# Design review: a minibinder for an EthD domain-containing protein

The target is an EthD domain-containing protein from leotiomyceta.

Target sequence: MPQLLRMTLLMKRKEGMSVEEFRRYWAEVHAAKFLSVSLVKDHLVKYQRFYSLLELVSSASSRNFHTPSVFRMDEFDGGAEFWAESMEDLEAVFASQEYYEKVYLDEDNFLDREKSRTLIGWEDVSL

Starting binder sequence: NRDLEIVAGAFAAASSWAKKHRRGLDSRADYRSVVRLLKSLSRSKSDYVAHAAKTILGFVRVQA

A model of the two together, with the target as the first chain:
Amino acid sequence: MPQLLRMTLLMKRKEGMSVEEFRRYWAEVHAAKFLSVSLVKDHLVKYQRFYSLLELVSSASSRNFHTPSVFRMDEFDGGAEFWAESMEDLEAVFASQEYYEKVYLDEDNFLDREKSRTLIGWEDVSL
Amino acid sequence: NRDLEIVAGAFAAASSWAKKHRRGLDSRADYRSVVRLLKSLSRSKSDYVAHAAKTILGFVRVQA
């Protein structure tokens, strides 16, 4: 079976936007725009979104465990994950004019691109 | 559409390099040539062309 490529976008919300506004906009507006890009279904195997438990990350209550943080918690607001068979499949989607016009430009409404991060790698499934 | 033709050409150049690179057949000159092209296009007056070039350049660099 072919090993899948996975791209992960770790996202920070736009300055001045609440977590609730960010989650609503992403789930109800932005994700629909992404799925409307015709190339997505032709090139991507899977698309998922992940929302951070910010109460655990930035809360003063996280200090109540009184232990060194073995897992260094980052302050991203969530992530989007994309599975594809090749780099060319990812490029076909993300470099397309339809993606630029429908999705990339919409990022200005809810994302801080400068503080967001990207990871790409091959998936290795154990379970 | 001229912008689409430019981006298609950039995509083809990057893909050609990537195929050679995966086989261990690319030279340093091959890599430098595709990066130079993409950097030039990243400064395009067309916002779409600049976006696409930066996107493709990111993917080229991850693979290099």
């Amino acid at each position: 079976m072919p090993q899948l490529l996975r791209m992960t976008l770790l996202m920070k919300r736009k300055e001045g936007m609440s977590v609730e506004e960010f989650r609503r906009y992403w789930a109800e507006v932005h994700a629909a725009k992404f799925l409307s890009v015709s190339l997505v279904k032709d090139h991507l195997v899977k698309y998922q979104r992940f929302y951070s438990l910010l109460e655990l990350v930035s809360s003063a209550s996280s200090r109540n465990f009184h232990t060194p943080s073995v897992f260094r918690m980052d302050e991203f607001d969530g992530g989007a994950e994309f599975w594809a068979e090749s780099m060319e499949d990812l490029e076909a989607v993300f470099a397309s004019q339809e993606y630029y016009e429908k999705v990339y430009l919409d990022e200005d409404n809810f994302l801080d691109r400068e503080k967001s991060r990207t990871l790409i790698g091959w998936e290795d499934v154990s379970l | 559409n001229r912008d689409l033709e430019i981006v298609a050409g950039a995509f083809a150049a990057a893909s050609s390099w990537a195929k050679k690179h995966r086989r261990g057949l690319d030279s340093r000159a091959d890599y430098r040539s595709v990066v130079r092209l993409l950097k030039s296009l990243s400064r395009s007056k067309s916002d779409y062309v600049a976006h696409a070039a930066k996107t493709i350049l990111g993917f080229v660099r991850v693979q290099a």

All structures and binding effects here are computed predictions, and experiments might show something different.

## Binder helices 1 and 3 along the target surface

Variant 1 makes the edits L4D and A52P in the starting design, and predicted affinity decreases sharply. Beforehand, binder L4 rests against target Q97 and binder A52 against target A95; afterward, the binder cannot be placed reliably. A proline within helix 3 plausibly disrupts its backbone, though its effect cannot be separated from that of the new charge on helix 1. The starting design remains the current lead.

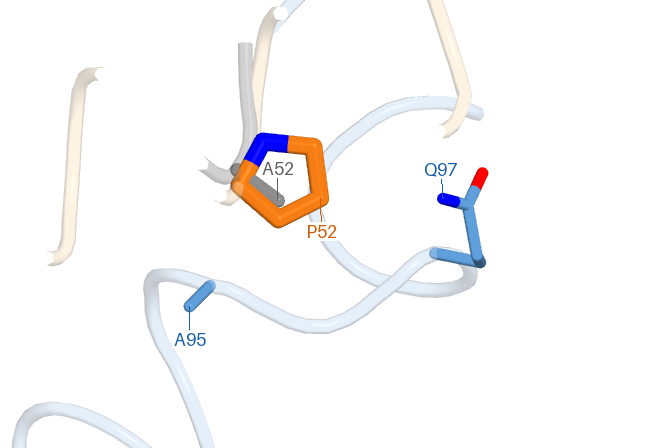
Binder edit A52P near target A95 and Q97, with the old side chain gray, the new one orange and target residues blue. Throughout, dashed lines are the polar contacts of just the one model drawn; only those that persist from model to model count as bonds in the text.

Variant 2, with Y48F and A52G, is predicted to bind much more weakly. Binder F48 still lies against target S96, Q97 and Y100, but without the hydroxyl it loses the hydrogen bonds to the backbone of A95 and Q97. Binder G52 only grazes A95, and glycine may also loosen the helix. Either edit could account for the loss.

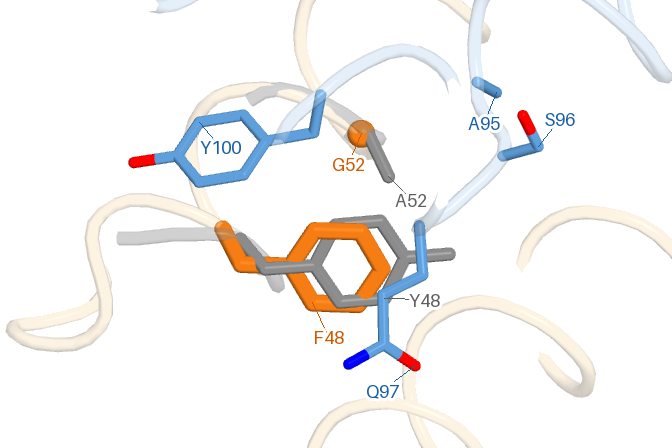
Binder edits Y48F and A52G with target A95, S96, Q97 and Y100.

Variant 3 combines R22M and F59Y and is computed to be strongly unfavorable. In the current lead, binder R22 forms a salt bridge with target E88, while binder F59 sits among target M7, M87, L90, E91 and I120. The variant has no dependable bound structure. Methionine cannot keep the salt bridge, and a hydroxyl may fit poorly in the largely nonpolar patch around F59.

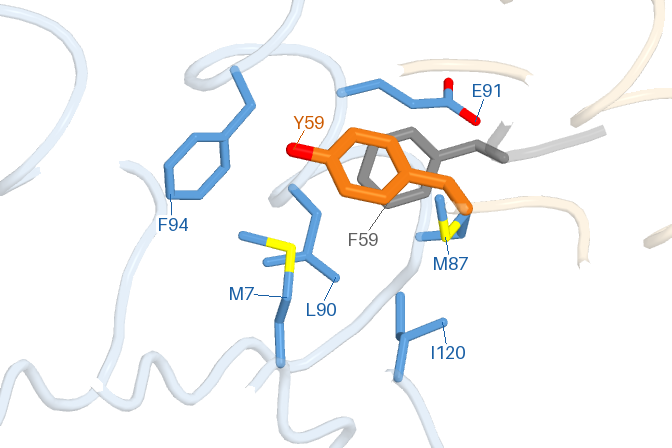
Binder edit F59Y among target M7, M87, L90, E91, F94 and I120.

For variant 4, carrying H51Q and I56V, predicted affinity is far lower. Binder H51 originally hydrogen bonds to the backbone of target F94 and leans on Y100 and Y104, while binder I56 touches target A95. The variant's placement is uncertain, so the loss of a ring beside the target tyrosines is only a possible explanation.

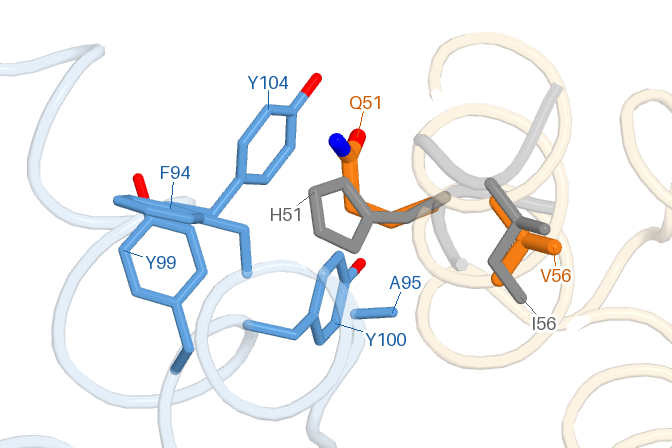
Binder edits H51Q and I56V, overlaid on the earlier design's pose, near target F94, A95, Y100 and Y104.

## Helix 3 beside the target tyrosines

Variant 5 introduces Y48W and H51Y, and predicted affinity increases. Binder Y51 keeps the histidine's hydrogen bond to target F94 and its contacts with Y100 and Y104, and also reaches Y99. Binder W48 retains the old packing but gives up the backbone hydrogen bonds. Elsewhere, binder L4, A52 and F59 lose their packing against target Q97, A95 and M7, respectively. A better fit of the larger ring at 51 may outweigh these losses. Both edits enter the current lead.

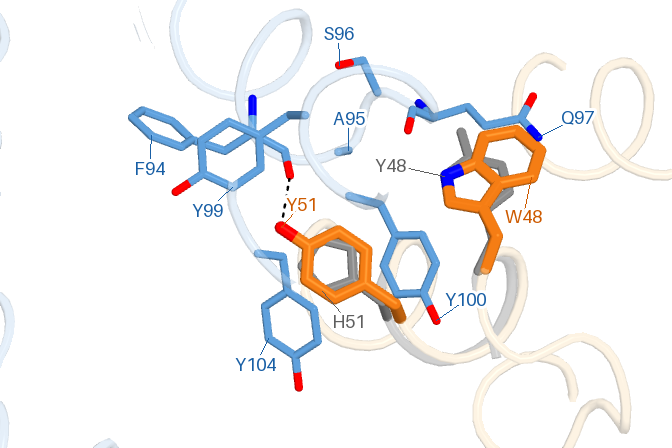
Binder edits Y48W and H51Y with target F94, A95, S96, Q97, Y99, Y100 and Y104.

Variant 6 adds N1S and the reversion W48Y, a pair predicted to be beneficial. Binder Y48 recovers its hydrogen bonds to the backbone of target A95 and Q97, and binder L4 meets Q97 again. Binder position 1 has no lasting target contact either way, so the restored tyrosine is the likelier cause. This also suggests that H51Y drives the preceding gain. The current lead is now the starting design plus N1S and H51Y.

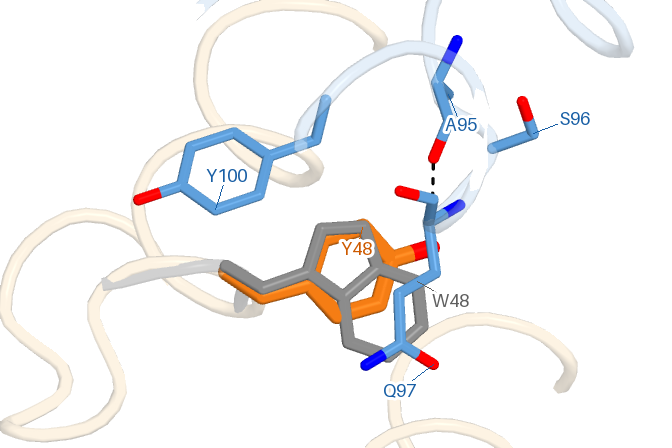
Binder edit W48Y beside target A95, S96, Q97 and Y100.

## The target helix from M87 to A95

With I56F and Q63Y, variant 7 is predicted to be neutral. Binder F56 adds target E91 to the existing A95 contact, and binder Y63 lies on target M87 as the glutamine does. Binder Y51 also regains target Y99, and binder F59 regains M7 and I120, all absent contacts in the current lead. The added packing brings no evident benefit, and neither edit is kept.

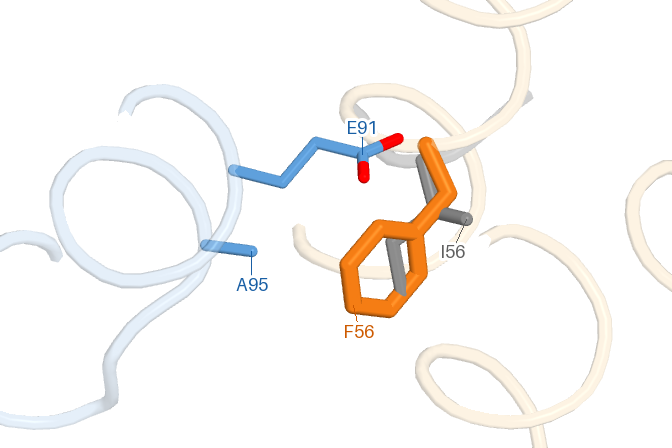
Binder edit I56F next to target E91 and A95.

Variant 8 pairs Y51N with F59Y and is predicted to bind far more weakly. No reliable complex emerges. Asparagine removes the binder ring that meets target Y100 and Y104, while tyrosine adds a polar group to the ring facing target M87, L90 and E91. F59Y again accompanies a large loss, but again with another interface edit.

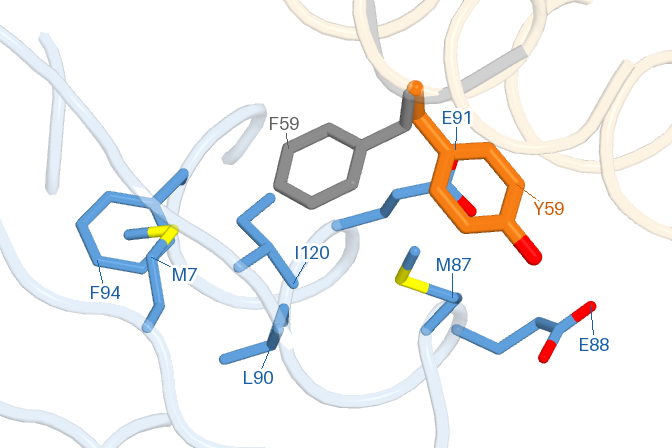
Binder edit F59Y, overlaid on the earlier design's pose, near target M7, M87, L90, E91, F94 and I120.

In variant 9, the edits are F11L and S15R, and predicted affinity is higher. Binder F11 spans target E88, E91 and A92, whereas L11 touches only E91. Binder S15 scarcely reaches the two glutamates, but R15 lies along E88 and forms a salt bridge with E91. A long, positive side chain suits this acidic surface, and the smaller leucine one turn away may give it room. Both edits join the current lead, their separate contributions unknown.

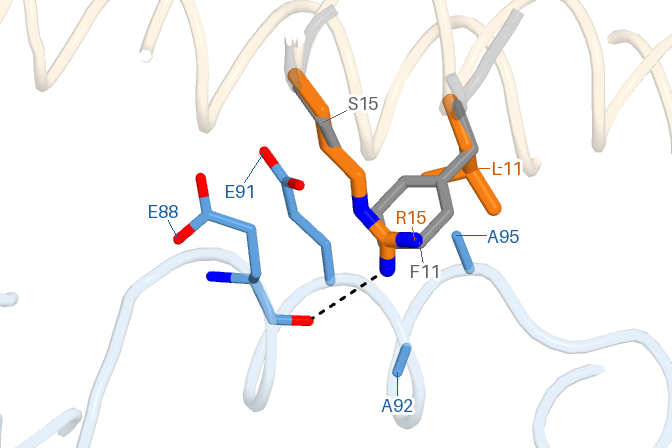
Binder edits F11L and S15R facing target E88, E91, A92 and A95.

## The rim of the interface and beyond

Variant 10 carries K45D and A53G, and predicted affinity is essentially unchanged. Neither binder position, 45 in a loop or 53 in helix 3, holds a persistent target contact before or after, which fits the result. The current lead stays.

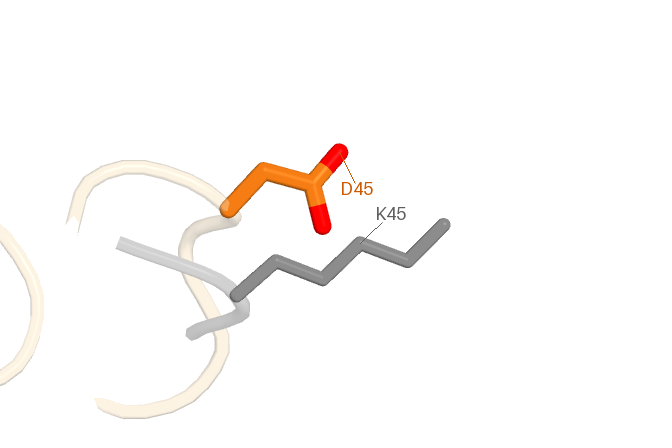
Binder edit K45D, with no target residue close enough to be drawn.

The edits L4E and R28T in variant 11 are computed to be neutral. Binder E4 touches target Q97 as leucine does, suggesting that this contact does not require a hydrophobic residue. Binder position 28, in helix 2, makes no stable contact in either form. Binder T55 loses its packing on target A95 without apparent cost. The edits are not carried forward.

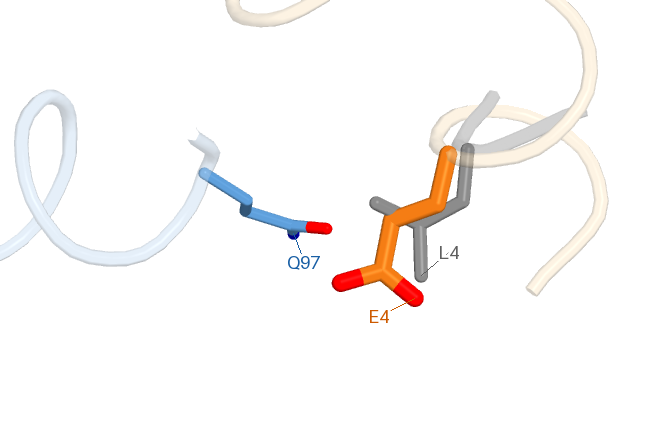
Binder edit L4E beside target Q97.

## The aromatic face of helix 3 and its neighbors

Variant 12 makes L11Q and F59V, and predicted affinity decreases. Binder Q11 keeps the contact with target E91 and adds a hydrogen bond to it. Binder V59 still meets target M87 and E91 but falls short of L90 and F94, which phenylalanine reaches in the current lead. The lost nonpolar packing probably outweighs the new bond.

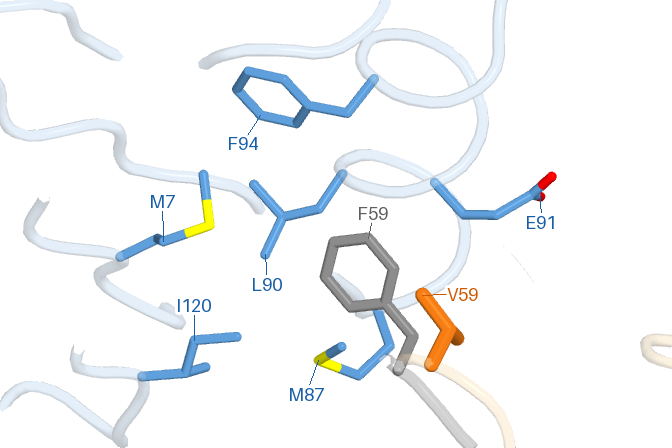
Binder edit F59V with target M7, M87, L90, E91, F94 and I120.

Variant 13, combining Y48W and Y51V, is predicted to be deleterious. Binder W48 again lacks the bonds to the target backbone. Binder V51 stays against target Y100 and Y104 but loses Y99 and the hydrogen bond to F94. Binder L4 and T55 also lose target Q97 and A95, respectively, and a new contact between binder V62 and target I120 apparently does not compensate.

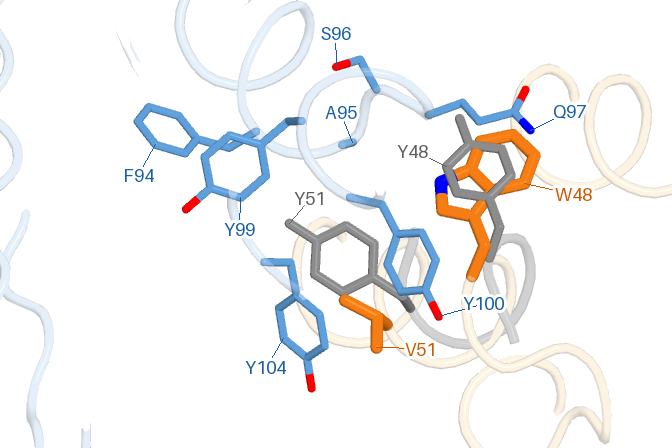
Binder edits Y48W and Y51V near target F94, A95, S96, Q97, Y99, Y100 and Y104.

Variant 14 brings A52F and F59I, which are computed to be highly unfavorable. Its binding geometry is unresolved. Binder A52 only brushes target A95 in the current lead, yet there may be too little space there for a phenyl ring. Isoleucine at 59 may also fail to reproduce the flat ring's reach across target M87, L90, E91 and F94.

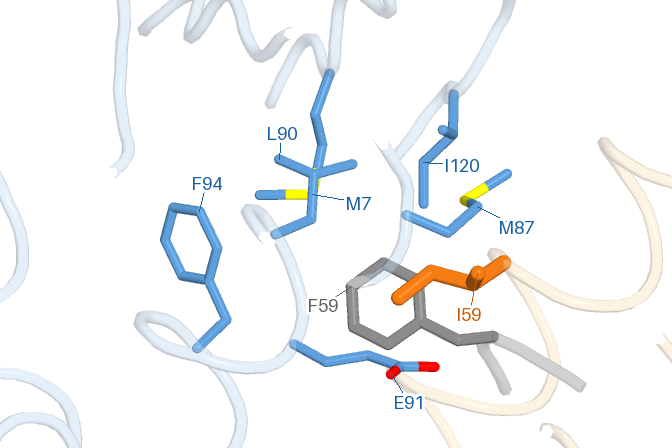
Binder edit F59I among target M7, M87, L90, E91, F94 and I120.

With A18F and Y51L, variant 15 has much lower predicted affinity. Binder position 18 is only marginally in contact with target E88 in either form, but the salt bridge from nearby binder R22 to E88 disappears, perhaps displaced by the ring. Binder L51 keeps target Y100 and Y104 while losing Y99 and the F94 hydrogen bond, and binder T55 loses target A95. Both edits may contribute.

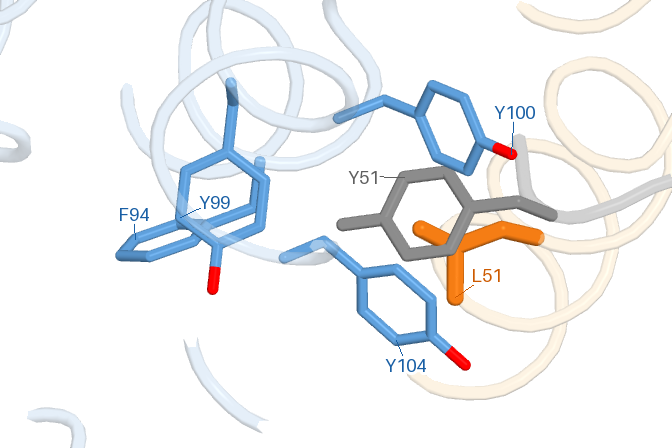
Binder edit Y51L beside target F94, Y99, Y100 and Y104.

Variant 16 introduces Y48I and V62T and is predicted to bind much more weakly. Binder I48 touches target Q97 and Y100, but loses S96 and the backbone hydrogen bonds. Binder position 62 only skims target M87 before and after, so Y48I is the likelier cause. Although binder Y51 gains a contact with target A95, the current lead stands.

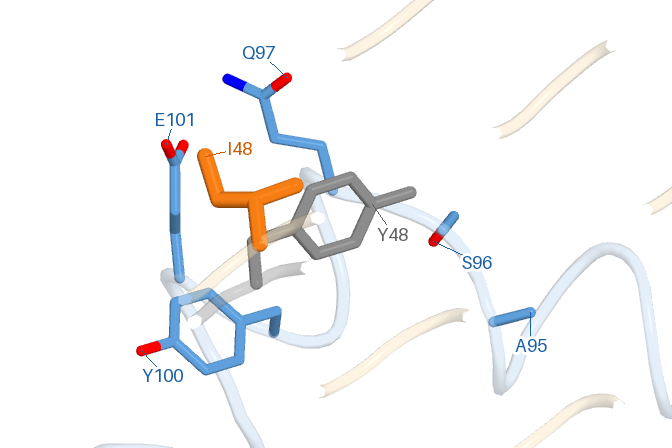
Binder edit Y48I with target A95, S96, Q97, Y100 and E101.

## The interface as a whole

The best design is variant 9, which carries N1S, F11L, S15R and H51Y. It is predicted to bind far more tightly than the starting design, with a confidently modelled interface.

Final binder sequence: SRDLEIVAGALAAARSWAKKHRRGLDSRADYRSVVRLLKSLSRSKSDYVAYAAKTILGFVRVQA

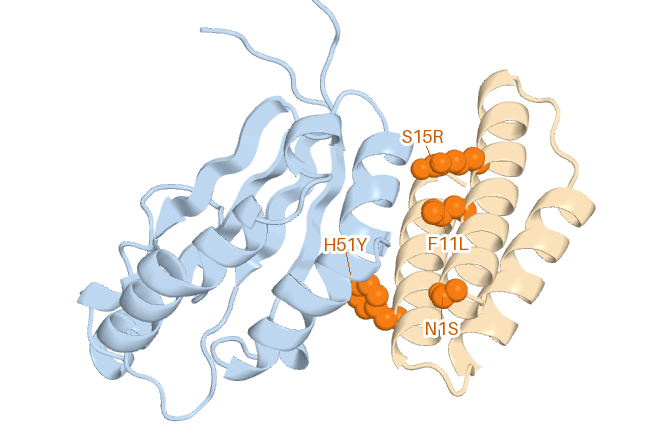
The final complex, with the target pale blue, the binder pale orange and side chains that differ from the start as orange spheres.

The predictions favor three aromatic anchors on binder helix 3, although paired edits make each assignment an inference. Tyrosine at 48 bonds to the backbone of target A95 and Q97. Tyrosine at 51 bonds to the backbone of target F94 and lies against Y99, Y100 and Y104. Phenylalanine at 59 covers target M87, L90, E91 and F94. On helix 1, the favored arrangement sets arginines at 15 and 22 against target E91 and E88, with leucine at 11 alongside.

The predictions argue against replacements that lose the backbone bonds at binder 48, nonaromatic residues at 51, and tyrosine or beta-branched residues at 59. They also favor keeping alanine at 52, since proline, glycine and phenylalanine each accompany a large loss. Larger rings at 56 and 63, and the edits tried at 4, 28, 45 and 53, offer no predicted gain.